The target is a cupin domain-containing protein from Actinomycetes.

Target sequence: MGDAGDAGAASGVAVVMRKNDRPVFRDPETGFERHMVSAAPGAGGAEMIVHYLAAQVSTGLLPAYPPGTEKQLVVLEGTLTVAIGGISETLNTGDSLFFQADADHGFANRTNAPCEYIMIISRRT

Starting binder: MEKELKEYLEERLKEPVDSDVIFVLIYEAIKVMGKKKSKEYIERIKKQQPPEIKKQIDRIYKK

All the structures here are computed predictions, and each effect is judged at the modelled interface, not measured.

The first trial changes the binder's Arg12 to Gln and Asp18 to Asn, and the result is a predicted loss. Arg12, in helix 1, forms a salt bridge with the target's Glu47, and Asp18, in the following loop, forms one with its Lys71. Neutral amides can replace neither charge, which may be why the variant has no reliable pose. The starting binder remains the working design.

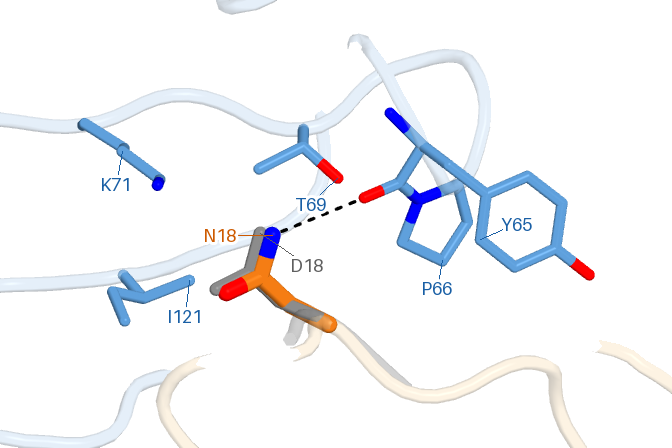
Asp18 to Asn near the target's Lys71 and Ile121, with the old side chain gray, the new one orange and target residues blue. In every panel, a dashed line is a polar contact in that particular model; a bond that most other predictions lack is treated as absent in the text.

Trial 2 combines Asp20 to Glu, Gln49 to Phe, Pro50 to Val and Gln56 to Trp, for a predicted loss. Asp20, in helix 2, pairs with the target's Arg34 and Lys71 and hydrogen bonds to its His51, while Pro50 rests against target Pro63 and Tyr65. Glu keeps the charge but adds length, Val frees a constrained loop, and two aromatics replace glutamines that only graze the target. Any of these could unsettle the placement, which is now uncertain.

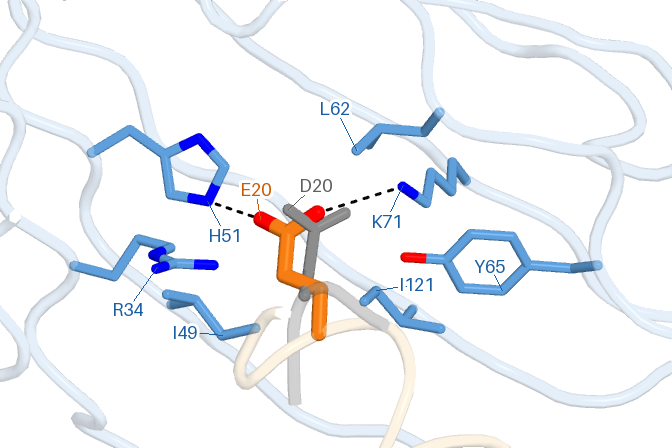
Asp20 to Glu among the target's Arg34, His51 and Lys71.

Val17 to Ile with Asp20 to Pro, in trial 3, gives a predicted loss. Loop residue 17 only brushes the target's Tyr65 and Pro66. Proline at 20 removes the carboxylate and constrains the backbone, making it the likelier culprit, though there is no dependable pose to check.

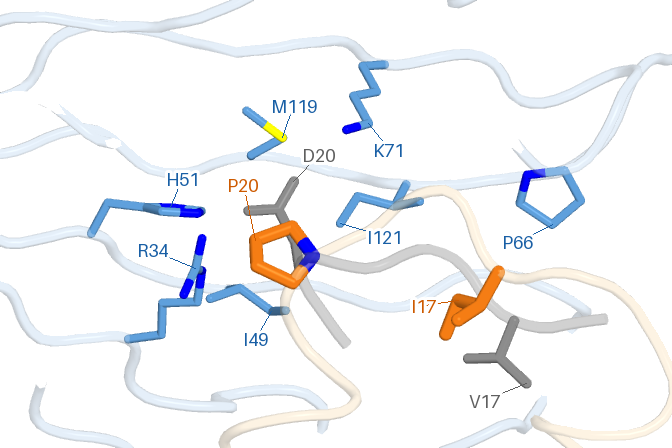
Val17 to Ile and Asp20 to Pro, overlaid on the earlier pose near the target's Pro66, Arg34 and Lys71.

Trial 4 makes Asp20 to Val and Val24 to Lys, and the predicted loss is large. Val24, in helix 2, sits against the target's Pro23, Arg34 and Met36. The model cannot place this variant confidently, but removing an acid and adding a base beside target Arg34 plausibly turns attraction into repulsion.

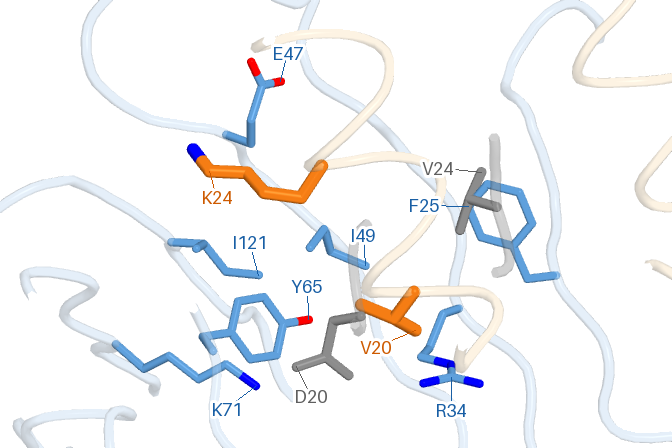
Asp20 to Val and Val24 to Lys near the target's Arg34, Ile49 and Lys71.

In trial 5, Pro16 to Gln, Asp20 to Leu, Glu28 to Leu and Gln48 to Glu bring a large predicted loss. Originally Pro16 lies against the target's Tyr65 and Pro66, Glu28 touches its Pro23, and Gln48 makes a backbone hydrogen bond to its Tyr65. No convincing pose emerges. Leu20 cannot make aspartate's salt bridges, though the other mutations may share the blame.

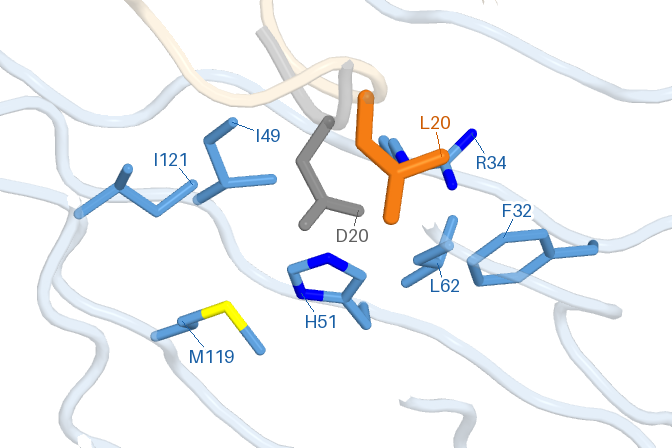
Asp20 to Leu, overlaid on the earlier pose beside the target's Arg34, His51 and Leu62.

Trial 6 pairs Glu15 to Asn with Pro16 to Ile, for a predicted loss. This takes away the loop's salt bridge to the target's Arg123, along with the ring resting on its Tyr65 and Pro66. The binding mode becomes uncertain, perhaps because the loop gives up both charge and stiffness.

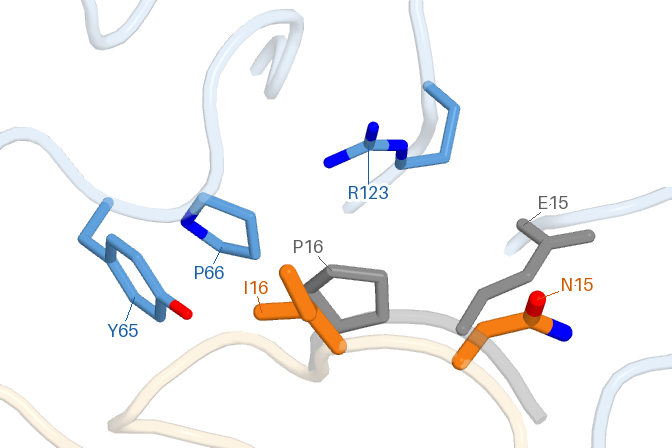
Glu15 to Asn and Pro16 to Ile by the target's Tyr65, Pro66 and Arg123.

Val17 to Ile and Tyr61 to Trp make up trial 7, a predicted gain. Ile17 still only skims the target's Tyr65 and Pro66, and Trp61, in helix 4, lies on target Phe25 as tyrosine did. The binder's Phe23 picks up target Arg34, while its Asp20 loses packing against Arg34 and Ile121. Extra nonpolar surface may help, but the contacts don't clearly explain it. Both mutations enter the working design.

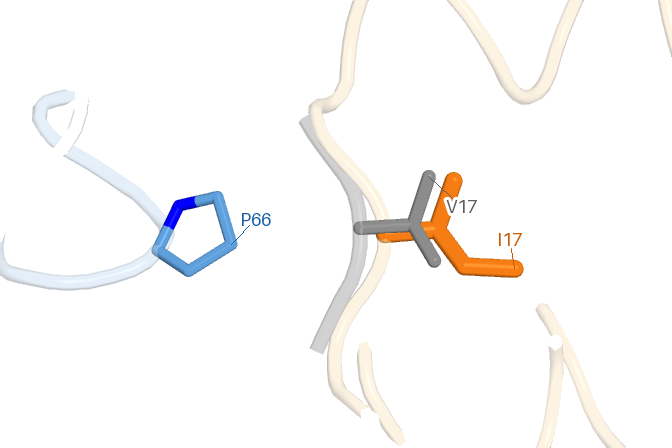
Val17 to Ile next to the target's Pro66.

Trial 8 tests Ser19 to Asp, Val21 to Ala, Tyr27 to Phe and Glu52 to Asp, which together cause a large predicted loss. Ser19 hardly meets the target, but Val21 contacts its Glu47, Tyr27 its Val24 and Phe25, and Glu52 its Leu61. Trimming these side chains may loosen the fit, although without a trustworthy pose the cause stays open.

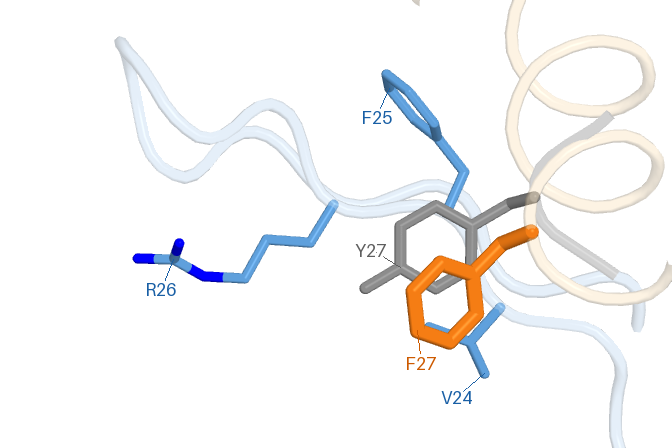
Tyr27 to Phe, overlaid on the earlier pose by the target's Val24, Phe25 and Arg26.

A large predicted loss follows Tyr8 to Val and Asp20 to Pro in trial 9. Tyr8 reaches from helix 1 to the target's Pro41, a distance valine probably cannot span, and proline again removes the salt bridges at 20. The binder has no well-defined placement.

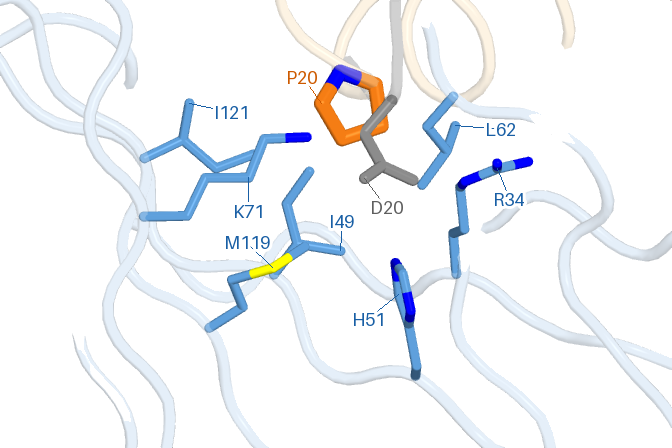
Asp20 to Pro, overlaid on the earlier pose among the target's Arg34, His51 and Lys71.

Trial 10, Tyr27 to Ala with Glu28 to Phe, leaves the prediction essentially unchanged. Ala27 lets go of the target's Val24 but still touches its Phe25, and Phe28 meets target Pro23 as glutamate did. This end of helix 2 seems tolerant, unless the two effects cancel. Neither mutation is kept.

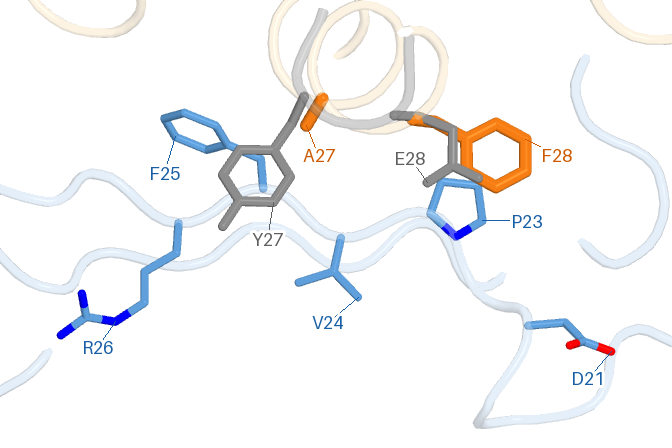
Tyr27 to Ala and Glu28 to Phe along the target's Pro23, Val24 and Phe25.

Trial 11 introduces Asp18 to Gln, Val24 to Ile, Tyr27 to Asp and Trp61 to Tyr, yielding a predicted gain. Gln18 gives up the salt bridge to the target's Lys71 but adds its Pro66 to the existing Ile121 contact. Ile24 keeps valine's partners and also reaches target Ile49, suggesting that it fills a largely nonpolar patch better. The binder's Asp27 retains target Phe25, which the restored Tyr61 only grazes.

Elsewhere, the binder's Tyr8 gains a hydrogen bond to the backbone of target Pro41, and Asp20 recovers its lost packing. No single mutation can take the credit, and all four pass into the working design.

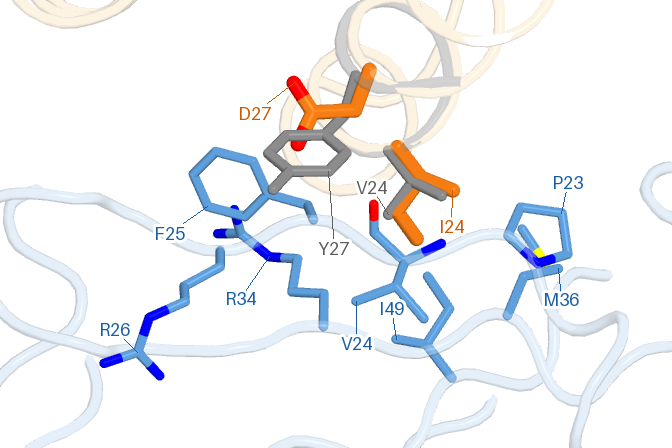
Val24 to Ile and Tyr27 to Asp facing the target's Phe25, Met36 and Ile49.

With Arg12 to Phe and Asp20 to Glu, trial 12 is a predicted loss. Phe12 lies against the target's Pro41, Gly42 and Glu47 but cannot form arginine's salt bridge, and the binder's Tyr8 loses its hydrogen bond. Glu20 keeps both salt bridges and adds a hydrogen bond to target His51. The visible damage is in helix 1, though a cost from the longer acid can't be excluded.

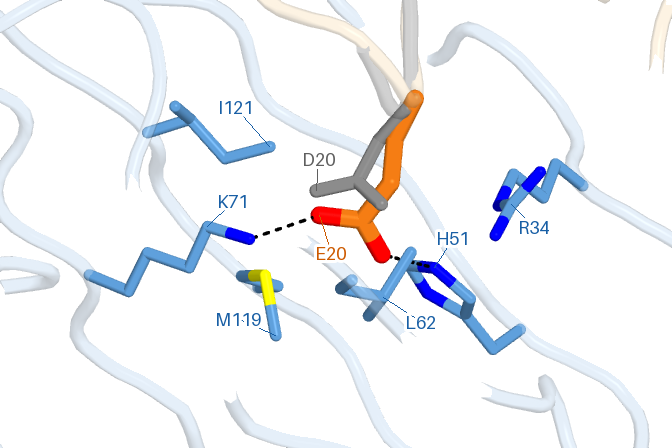
Asp20 to Glu with the target's Arg34, His51 and Lys71.

Trial 13 changes Pro16 to Glu and Lys63 to Ile, and a predicted gain results. Glu16 preserves the packing on the target's Tyr65 and Pro66 and adds a salt bridge to its Arg123. The binder's terminal residue 63 has no lasting contact in either form, so the new charge pair is the likelier explanation. The working design takes both.

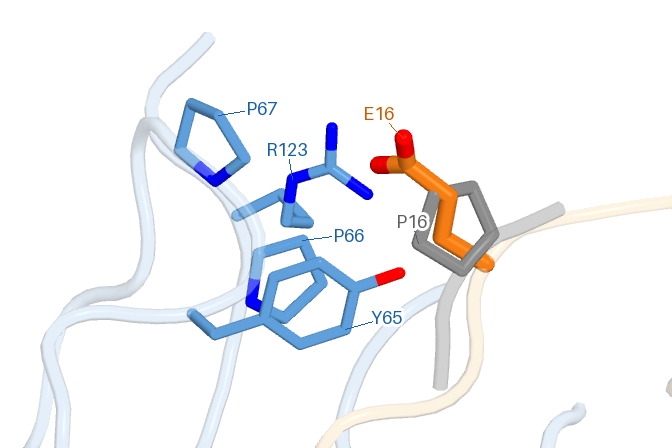
Pro16 to Glu beside the target's Tyr65, Pro66 and Arg123.

Asp20 to Glu and Phe23 to Trp, in trial 14, produce a large predicted loss. Locally things look fine: Glu20 keeps its salt bridges and reaches the target's His51 and Leu62, while Trp23 adds target Arg34 to its Phe25 contact. However, the binder's Asp27 and Gln56 lose hydrogen bonds to the backbone of target Arg26 and Leu61, and its Ile60 leaves target Asp27. Two larger side chains in the middle may be prying the edges apart.

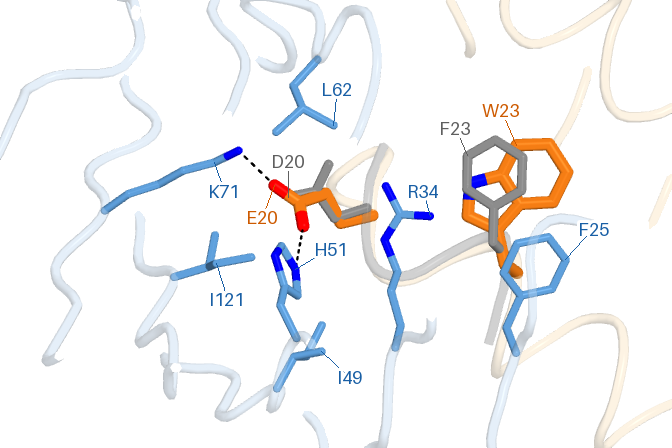
Asp20 to Glu and Phe23 to Trp near the target's Phe25, Arg34 and Lys71.

Trial 15 tries Phe23 to Asp and Glu52 to Tyr, with a large predicted loss. An aromatic contact with the target's Phe25 gives way to a charge that is costly to bury, and helix 4 gains bulk beside target Leu61. I suspect the first more, but the pose is too uncertain to tell.

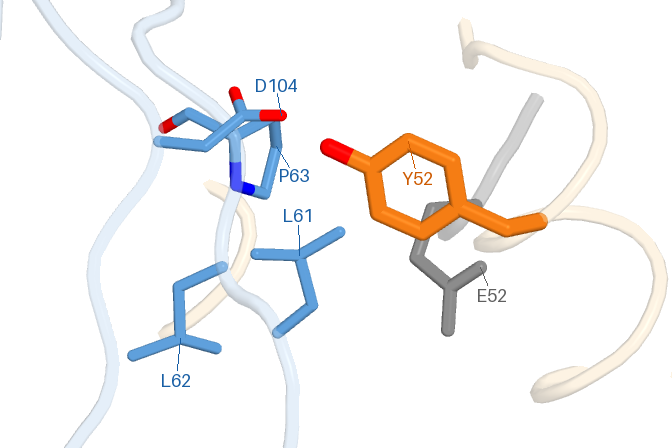
Glu52 to Tyr near the target's Leu61, Leu62 and Pro63.

For trial 16, Glu16 to Lys, Asp20 to Ala, Gln56 to Ile and Lys62 to Tyr add up to a large predicted loss. Lys16 brings a like charge toward the target's Arg123, Ala20 cannot form salt bridges, and Ile56 has no side-chain amide for the backbone of target Leu61. Lys62 only brushes target Glu29 to begin with. Losing so much polar pairing could explain the lack of a settled pose.

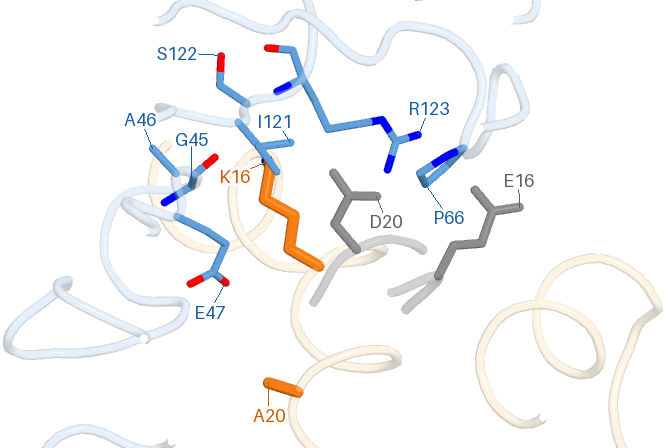
Glu16 to Lys and Asp20 to Ala, overlaid on the earlier pose near the target's Pro66, Ile121 and Arg123.

Trial 17 combines Tyr8 to Asp, Asp20 to Leu, Ile53 to Leu and Gln56 to Val, and the predicted loss is large. The side chains bonding to the target's Pro41, Arg34, Lys71 and Leu61 all go, and the one resting on its Pro63 changes shape. The model finds no reliable arrangement, probably because separate anchors are disturbed at once.

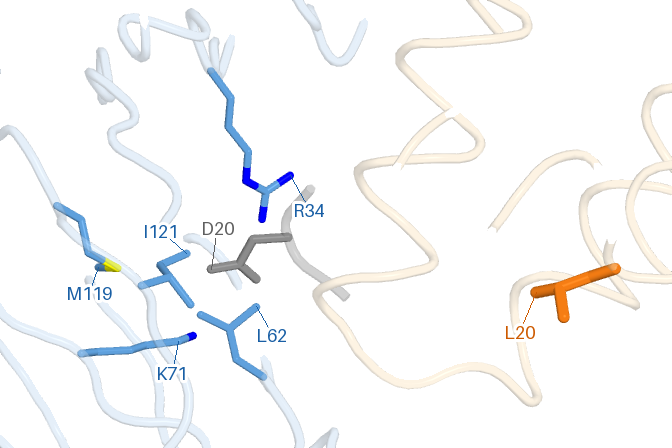
Asp20 to Leu, overlaid on the earlier pose by the target's Arg34, Leu62 and Lys71.

Gln18 to Asn with Ile53 to Leu, in trial 18, ends in a large predicted loss. The shorter Asn18 keeps the target's Ile121 but misses its Pro66, while Leu53 still touches its Pro63. The binder's Ser19 gains hydrogen bonds to target Tyr65, but Gln48 loses its own, and Glu16 comes off Tyr65 and Pro66. These conservative mutations seem to reseat the binder against this target loop.

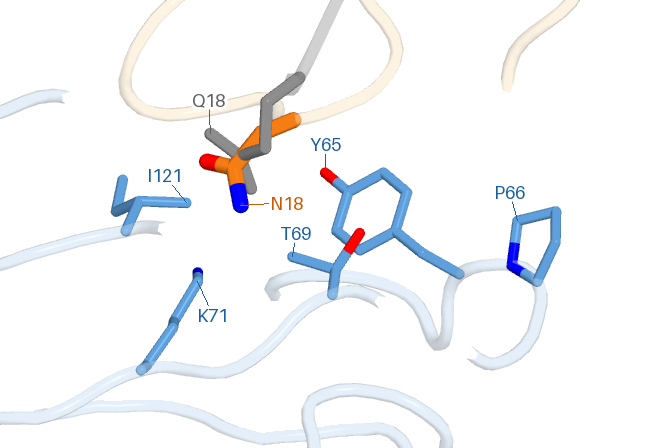
Gln18 to Asn among the target's Tyr65, Pro66 and Ile121.

The best design is the one from trial 13, a large predicted gain over the start, with a confidently modelled interface. It carries Glu16, Ile17, Gln18, Ile24, Asp27 and Ile63.

Final binder: MEKELKEYLEERLKEEIQSDVIFILIDEAIKVMGKKKSKEYIERIKKQQPPEIKKQIDRIYKI

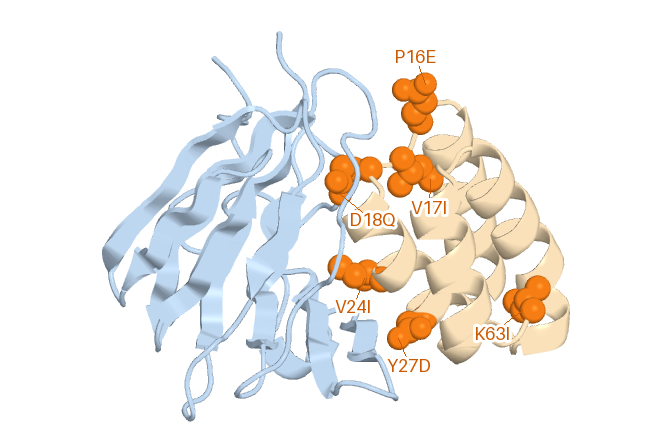
The whole final complex, with the target pale blue, the binder pale orange and side chains that differ from the start as orange spheres.

For this target, the predictions favor aspartate at binder position 20, paired with the target's Arg34 and Lys71. Every variant replacing it does worse, even with glutamate, although none changes it alone. They also favor Glu16 facing target Arg123 and Arg12 facing target Glu47. Around these charge pairs, the preferred packing puts Phe23 on target Phe25, Ile24 on target Met36 and Ile49, Gln18 on target Pro66, and Pro50 and Ile53 on target Pro63. Tyr8, Asp27 and Gln56 hold the edges through hydrogen bonds to the target's backbone, though positions 27 and 28 appear to allow variety.

The predictions argue against positive charge at binder positions 16 or 24, an acid at 23, asparagine at 18, and enlarging 20 and 23 together. Since the mutations come in groups, these preferences are inferences about each position.